Researcher: The target is a cupin domain-containing protein from Betaproteobacteria: MVEPHAPIPATFEDFERQALAKGYEQALVRTWAPQQIVQQHRHDFHASALVVAGEMWLTQSGTTRHLVPGDTFELDRSEPHEERYGPDGATYWVARRTSAA

The starting binder is an antibody Fv: VH: QVQLQQSGPRLVRPSQTLSLTCAISGDSSSINSYDWNWIRQSPSRGLEWLGYTIPDVGGLNDYAVSVKSRITVNPDTSRNQFTLQLNSVTPEDTALYYCARVDKHGVAKYWGQGTLVTVSS VL: QSALTQPASVSGSPGQSITISCTGTSSDVGRFNFFSWYQQHPDKAPKVLLYYVSKRFSGVSSRFSGSKSGNTASLTISGLQAEDQADYHCSSLLGASVFVFGGGTKLTVL

Structure prediction before any mutation:
């Protein structure tokens, strides 16, 4: 997770440390295959992510965003969303929590 | 400490369906929080990834091309377990079958005890 | 899709260094750094040694090191010990828990 005025983490280890310090329960590296499509779904956790490689398109609340390395996204608990991944796939670092913020 | 406990038959006849179950227990592990896999091992092919389920991504599944037409991996969130179903088996499906959980770095860190399945008349 | 190629066996004497290779293509080794090595003793499940090509899991001896060049990844074991006698498997993660494994290498310590 990236906050205003905080340094953008350069490593997954820094990303994880920042996320745990803010009360997230886990952080993980998520890699997605070239041209993968993930149909509309939802999960029972809040997610905060930083794209670190490749590119993706995220549709949430009726809006589609093109995300590249350095971009962030957040998904509220149970928020419907769908994803599409670029020709080289994508990788993001994601922090998750099930508790309210 | 996460524990994966496998169950299922050790002998299956050709053309039948192989069904295995992996039950998850220990600490804070929940099927919805992780990526769950089936991997098999035989002398001729070594370790072979078969498929996964990611329940928290709308139940996303993917399968190895070699078995894609015959395989299903299903989560059972109410029982904290997941299953492998492999249809129309042949003797070439004889192998030691493992279930496994992927860790935060994308490696299969937690493994079940293994189930040796023989497909024979 | 494509299998990763490992030598079937390697051997070494206590105290020596040995290297196990794992060769694939740009689509499973060359372009990805999500590469790992597993150690497997008889009748046991594989145990992860290295991830991200060269990072050791906690508790793994510094005698184990990894590298990658082009489409070939390498596991090096220095100061070979009797307990290192095992099967070694390389693996690449091609996305979302899609694993590709090598055929395995039996290391014999003479």
């Amino acid at each position: 997770m990236v906050e205003p005025h905080a340094p953008i983490p350069a490593t997954f280890e820094d990303f994880e440390r920042q996320a745990l310090a803010k009360g997230y329960e886990q952080a993980l590296v998520r890699t997605w295959a070239p041209q993968q499509i993930v149909q509309q779904h939802r999960h029972d956790f809040h997610a905060s992510a930083l794209v670190v490689a490749g590119e993706m398109w995220l549709t949430q609340s009726g809006t589609t965003r093109h995300l590249v390395p350095g971009d962030t996204f957040e998904l509220d608990r149970s928020e419907p969303h769908e994803e599409r991944y670029g020709p080289d796939g994508a990788t993001y670092w994601v922090a998750r929590r099930t508790s309210a913020a | 400490q996460v524990q994966l406990q496998q169950s299922g038959p050790r002998l299956v006849r050709p053309s039948q369906t192989l069904s295995l179950t992996c039950a998850i227990s220990g600490d804070s592990s929940s099927i919805n929080s992780y990526d769950w896999n089936w991997i098999r091992q035989s002398p001729s092919r070594g370790l072979e990834w078969l498929g996964y389920t990611i329940p928290d991504v709308g139940g996303l599944n993917d399968y190895a091309v070699s078995v894609k037409s015959r395989i299903t991996v299903n989560p059972d969130t109410s029982r904290n377990q997941f299953t492998l179903q492999l249809n129309s088996v042949t003797p070439e499906d004889t192998a030691l079958y493992y279930c496994a959980r992927v860790d935060k770095h994308g490696v299969a860190k937690y493994w079940g005890q293994g189930t040796l399945v023989t497909v024979s008349s | 899709q494509s299998a990763l190629t490992q030598p079937a066996s390697v051997s070494g004497s206590p105290g020596q260094s040995i290297t196990i290779s794992c060769t694939g293509t740009s689509s499973d080794v060359g372009r990805f750094n999500f590469f790992s090595w597993y150690q497997q003793h008889p009748d046991k499940a594989p145990k992860v040694l290295l991830y991200y090509v060269s990072k050791r899991f906690s508790g793994v001896s510094s005698r184990f090191s990894g590298s990658k060049s082009g489409n070939t990844a390498s596991l090096t074991i220095s100061g070979l010990q009797a307990e290192d006698q095992a099967d070694y498997h390389c693996s690449s993660l091609l996305g979302a828990s899609v694993f590709v494994f090598g055929g395995g290498t039996k290391l014999t310590v003479l």

How does it sit?

Modeller: Every structure and binding outcome here is predicted, and none is measured. Numbering is sequential along each chain.

Heavy-chain K104 and light-chain A96 form backbone hydrogen bonds with a target strand, at V29 and T31 respectively. Salt bridges join heavy-chain D35, D56 and K104 to target R30, R96 and E16, and light-chain R31 and K55 to target D88 and E13. Target F12, W32 and F45 offer aromatic surfaces for packing.

Researcher: With that as the baseline, is heavy-chain H105T + light-chain R31E tighter or looser?

Modeller: Predicted to be far looser. The histidine rests against target F12, and the arginine pairs with target D88. Glutamate may repel D88 and threonine may cover F12 poorly, but the variant has no reliable pose and the effects cannot be separated.

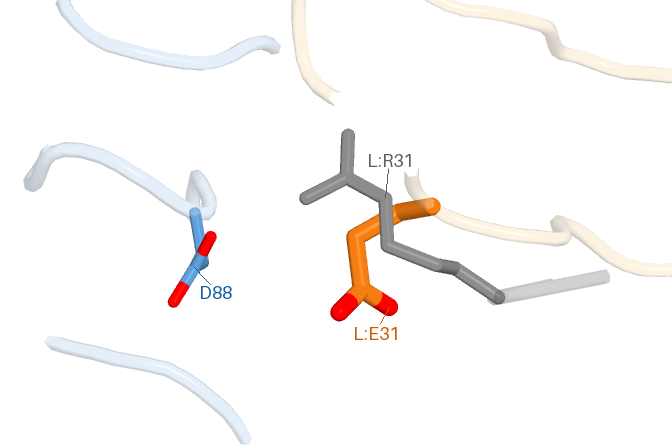
Light-chain R31E near target D88, overlaid on the earlier pose, with the old side chain gray, the new orange and the target blue. Here and below, any dashes link polar atoms that lie close in one sampled model; the text goes by what most predictions agree on, which may be fewer bonds.

Researcher: Say we introduce heavy-chain K104R + light-chain Y52F. Gain, loss or no real change?

Modeller: A large predicted loss, with no dependable pose. The lysine lies against target F12 and L28 while pairing with E16; the tyrosine only grazes target V29. Arginine keeps the charge, so its broader tip may fit badly, though either mutation could be responsible.

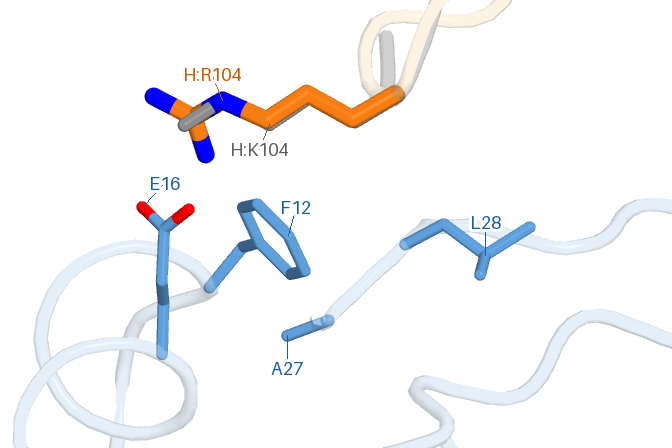
Heavy-chain K104R on the earlier pose, near target F12, E16 and L28.

Researcher: What is the expected outcome of heavy-chain D56N + light-chain R31M?

Modeller: Probably much weaker binding. No pose is trustworthy, but both mutations remove a charge used in a salt bridge, to target R96 and D88 respectively, which plausibly explains it.

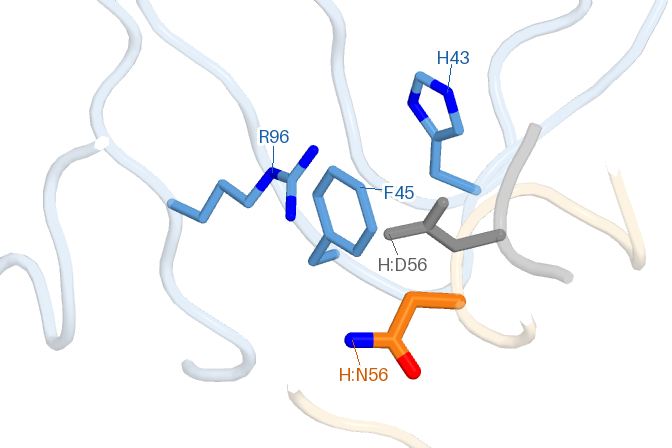
Heavy-chain D56N near target H43, F45 and R96.

Researcher: Is heavy-chain P55L + H105Y good or bad news for binding?

Modeller: Very bad news, by the prediction. The proline has no stable target contact, while the histidine meets target F12. Replacing proline could reshape CDR-H2, but with two mutations and no settled pose, the cause is open.

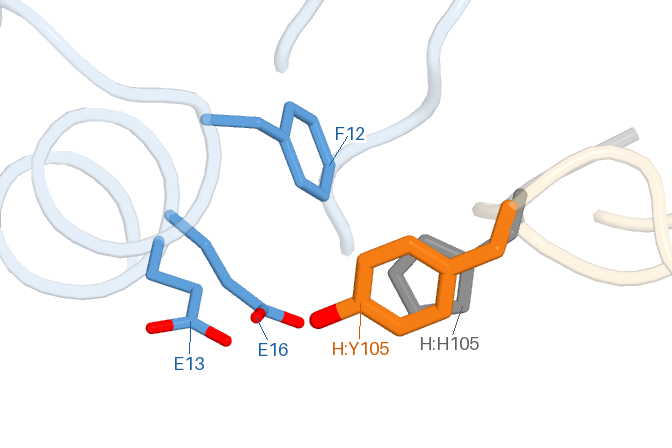
Heavy-chain H105Y near target F12, E13 and E16.

Researcher: Tell me what heavy-chain Y34T does to affinity.

Modeller: It lowers predicted affinity and leaves the pose uncertain. The tyrosine only brushes target Q26, so its contacts do not explain the drop.

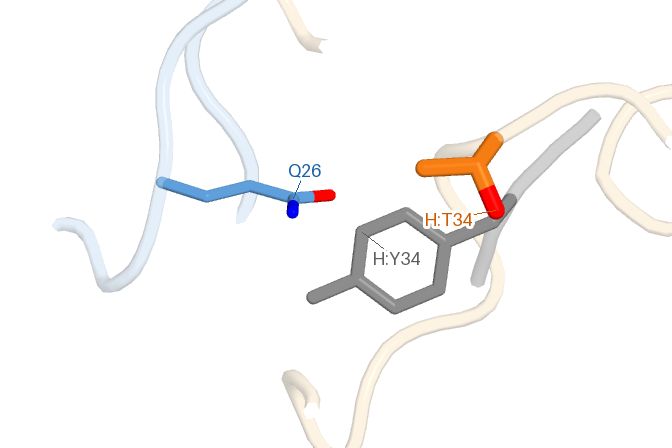
Heavy-chain Y34T near target Q26.

Researcher: Is heavy-chain K104W + light-chain L94F tighter or looser than the baseline?

Modeller: Far looser in the model, with no convincing pose. Tryptophan adds bulk and cannot replace the lysine's salt bridge to target E16. The leucine scarcely reaches target A33, though its replacement may matter too.

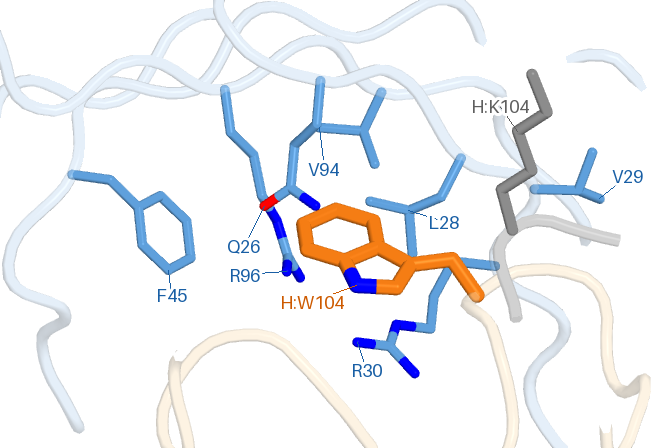
Heavy-chain K104W on the earlier pose, near target L28, V29, R30 and F45.

Researcher: Say we make heavy-chain H105Y alone. Gain, loss or no real change?

Modeller: A predicted gain, and the new baseline. Tyrosine keeps the packing against target F12 and adds a hydrogen bond to E13 on the same helix. Its longer reach seems to suit that spot, even though heavy-chain D56 and light-chain K55 lose their salt bridges and heavy-chain V57 leaves target H41. This points to heavy-chain P55L as the trouble in the earlier pair.

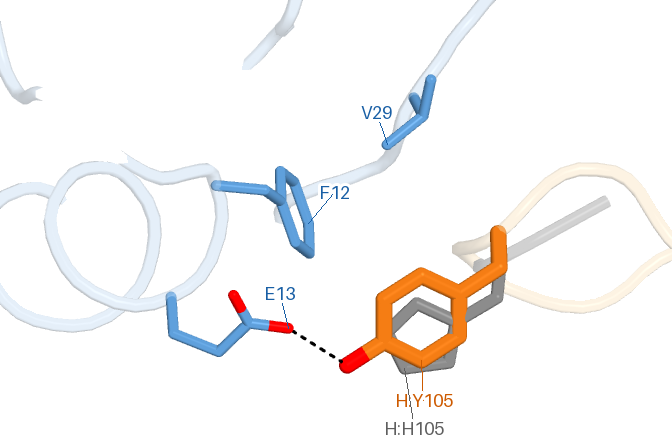
Heavy-chain H105Y near target F12, E13 and V29.

Researcher: What is expected from light-chain V29I + N33D?

Modeller: Improved binding is expected, and both join the baseline. Neither CDR-L1 position holds a target contact before or after, so contacts leave the gain unexplained.

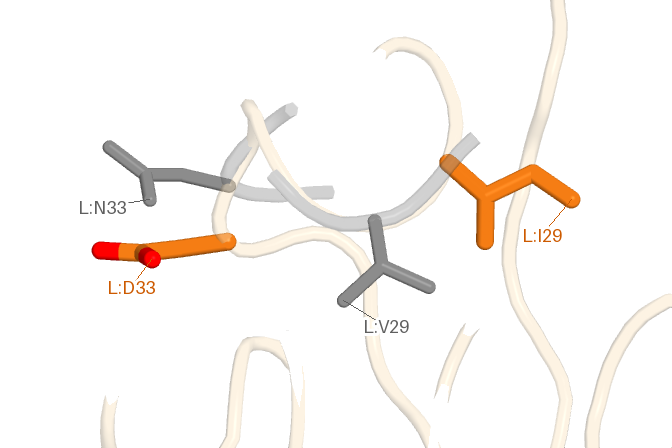
Light-chain V29I + N33D, with no target residue close enough to draw.

Researcher: Is light-chain R31K good or bad news?

Modeller: Very bad news for predicted binding. Arginine both lies against target D88 and forms a salt bridge with it; lysine keeps only the bridge. The flat guanidinium group apparently supplies a fit that charge alone does not.

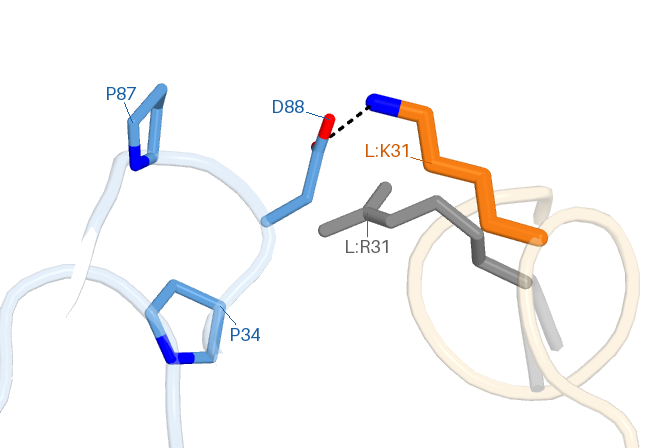
Light-chain R31K near target P34, P87 and D88.

Researcher: Tell me what light-chain F32Y + A96P does to affinity.

Modeller: It sharply lowers computed affinity. The phenylalanine sits against target D88, whereas tyrosine only skims P34 and D88. Proline contacts target R30 and W32 but loses alanine's backbone hydrogen bond with T31, consistent with its lack of an amide hydrogen. Either loss could contribute.

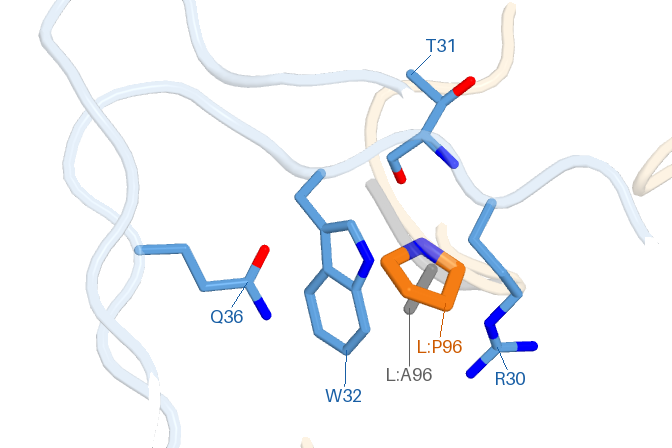
Light-chain A96P near target R30, T31, W32 and Q36.

Researcher: Is heavy-chain Y34F + light-chain L94D tighter or looser?

Modeller: Predicted to be far looser, without a reliable pose. The tyrosine only grazes target Q26, and the leucine target W32 and A33. A charge beside that nonpolar patch may be costly, but such faint contacts settle little.

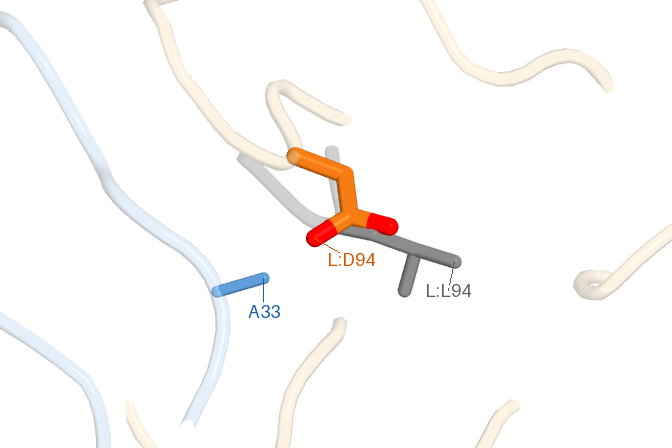
Light-chain L94D near target A33.

Researcher: Say we introduce heavy-chain K104Y. Gain, loss or no real change?

Modeller: A large predicted loss, this time attributable to that position alone. Lysine offers a slender chain to target F12 and L28 and a positive tip to E16. The variant's pose is unresolved, but alongside the arginine and tryptophan variants, it suggests that both shape and charge matter.

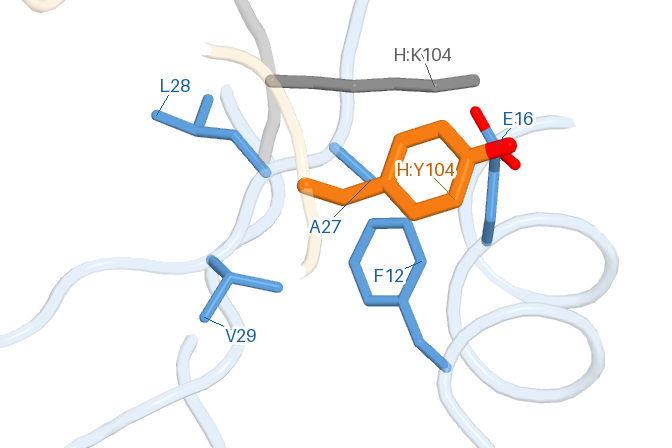
Heavy-chain K104Y near target F12, E16, L28 and V29.

Researcher: What is the expected outcome of heavy-chain G106A + A108L?

Modeller: Better predicted binding, so both enter the baseline. Position 106 brushes target V29 before and after, and 108 has no lasting contact either way. Elsewhere, light-chain F34 gains packing against target V29. The pair may steady CDR-H3, though neither mutation can be credited alone.

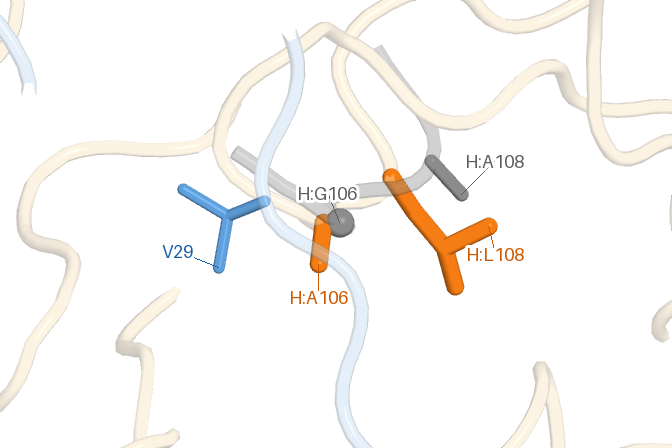
Heavy-chain G106A + A108L, with target V29.

Researcher: Is heavy-chain Y34V + D56Y good or bad news?

Modeller: Neither; predicted binding is about the same, and the baseline stays. In this baseline, the aspartate bridges to target R30 and R96 and rests on F45. Tyrosine hydrogen-bonds to both arginines and lies against F45 and R96, which may compensate for the charge. Valine gives up only a faint contact with target Q26.

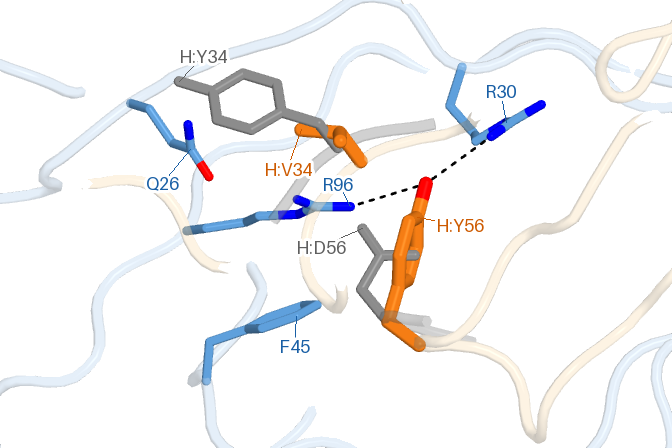
Heavy-chain Y34V + D56Y, with target Q26, R30, F45 and R96.

Researcher: Tell me what heavy-chain S33G does to affinity.

Modeller: It leaves modelled affinity about unchanged and is not kept. Serine's backbone hydrogen bond to target R96 gives way to glancing contacts with Q26, L28 and R96, and heavy-chain D56 loses its bridge to target R30. Those two bonds appear dispensable here.

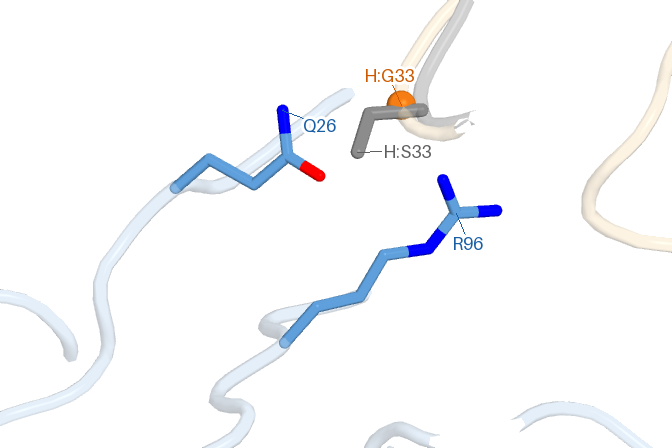
Heavy-chain S33G near target Q26 and R96.

Researcher: Is heavy-chain D56M + light-chain A96L tighter or looser?

Modeller: Far looser, by the prediction. Methionine stays against target F45 but loses the bridges to R30 and R96, without tyrosine's substitute hydrogen bonds. Leucine still has a backbone hydrogen bond to target T31 and contacts W32, adding G89, while heavy-chain V57 loses its contact with target W32. Lost polar bonds or crowding could each be responsible.

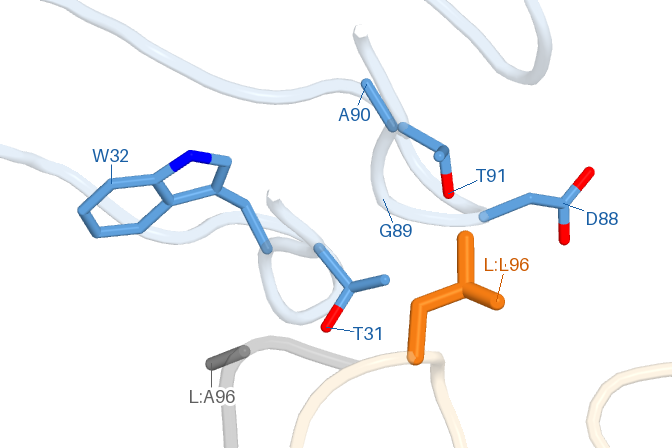
Light-chain A96L near target T31, W32 and G89, with the old binder overlaid on the new pose.

Researcher: Which design is best overall?

Modeller: The one carrying heavy-chain H105Y + G106A + A108L and light-chain V29I + N33D. It has a confidently modelled interface and is predicted to bind far better than the start: VH: QVQLQQSGPRLVRPSQTLSLTCAISGDSSSINSYDWNWIRQSPSRGLEWLGYTIPDVGGLNDYAVSVKSRITVNPDTSRNQFTLQLNSVTPEDTALYYCARVDKYAVLKYWGQGTLVTVSS VL: QSALTQPASVSGSPGQSITISCTGTSSDIGRFDFFSWYQQHPDKAPKVLLYYVSKRFSGVSSRFSGSKSGNTASLTISGLQAEDQADYHCSSLLGASVFVFGGGTKLTVL

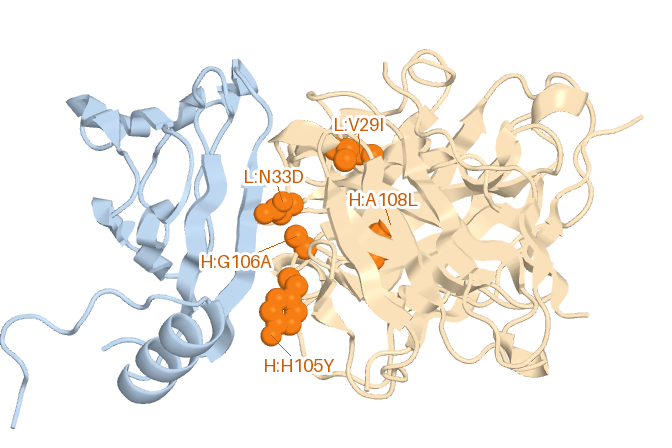
The final complex, with the target pale blue, the binder pale orange and side chains that differ from the start as orange spheres.

Researcher: What does this target want from a binder?

Modeller: The predictions favor backbone pairing with target V29 and T31, through heavy-chain K104 and light-chain A96. Against the target helix, they favor lysine at heavy-chain 104 for F12 and E16, and tyrosine at 105 for F12 and E13. Target D88 is best served by arginine at light-chain 31.

Target R30 and R96 appear to want polar partners: heavy-chain D35, and aspartate or possibly tyrosine at 56. Nonpolar packing completes the interface, with heavy-chain V57 and L60 on target W32, and light-chain F32, F34 and L93 around target P34, V29 and T31. Loop positions with little direct contact can help too.

The predictions argue against replacing heavy-chain K104 or light-chain R31, even with the same charge, and against heavy-chain Y34T. On evidence from pairs only, they also discourage heavy-chain P55L, asparagine or methionine at heavy-chain 56, phenylalanine or aspartate at light-chain 94, and proline or leucine at light-chain 96.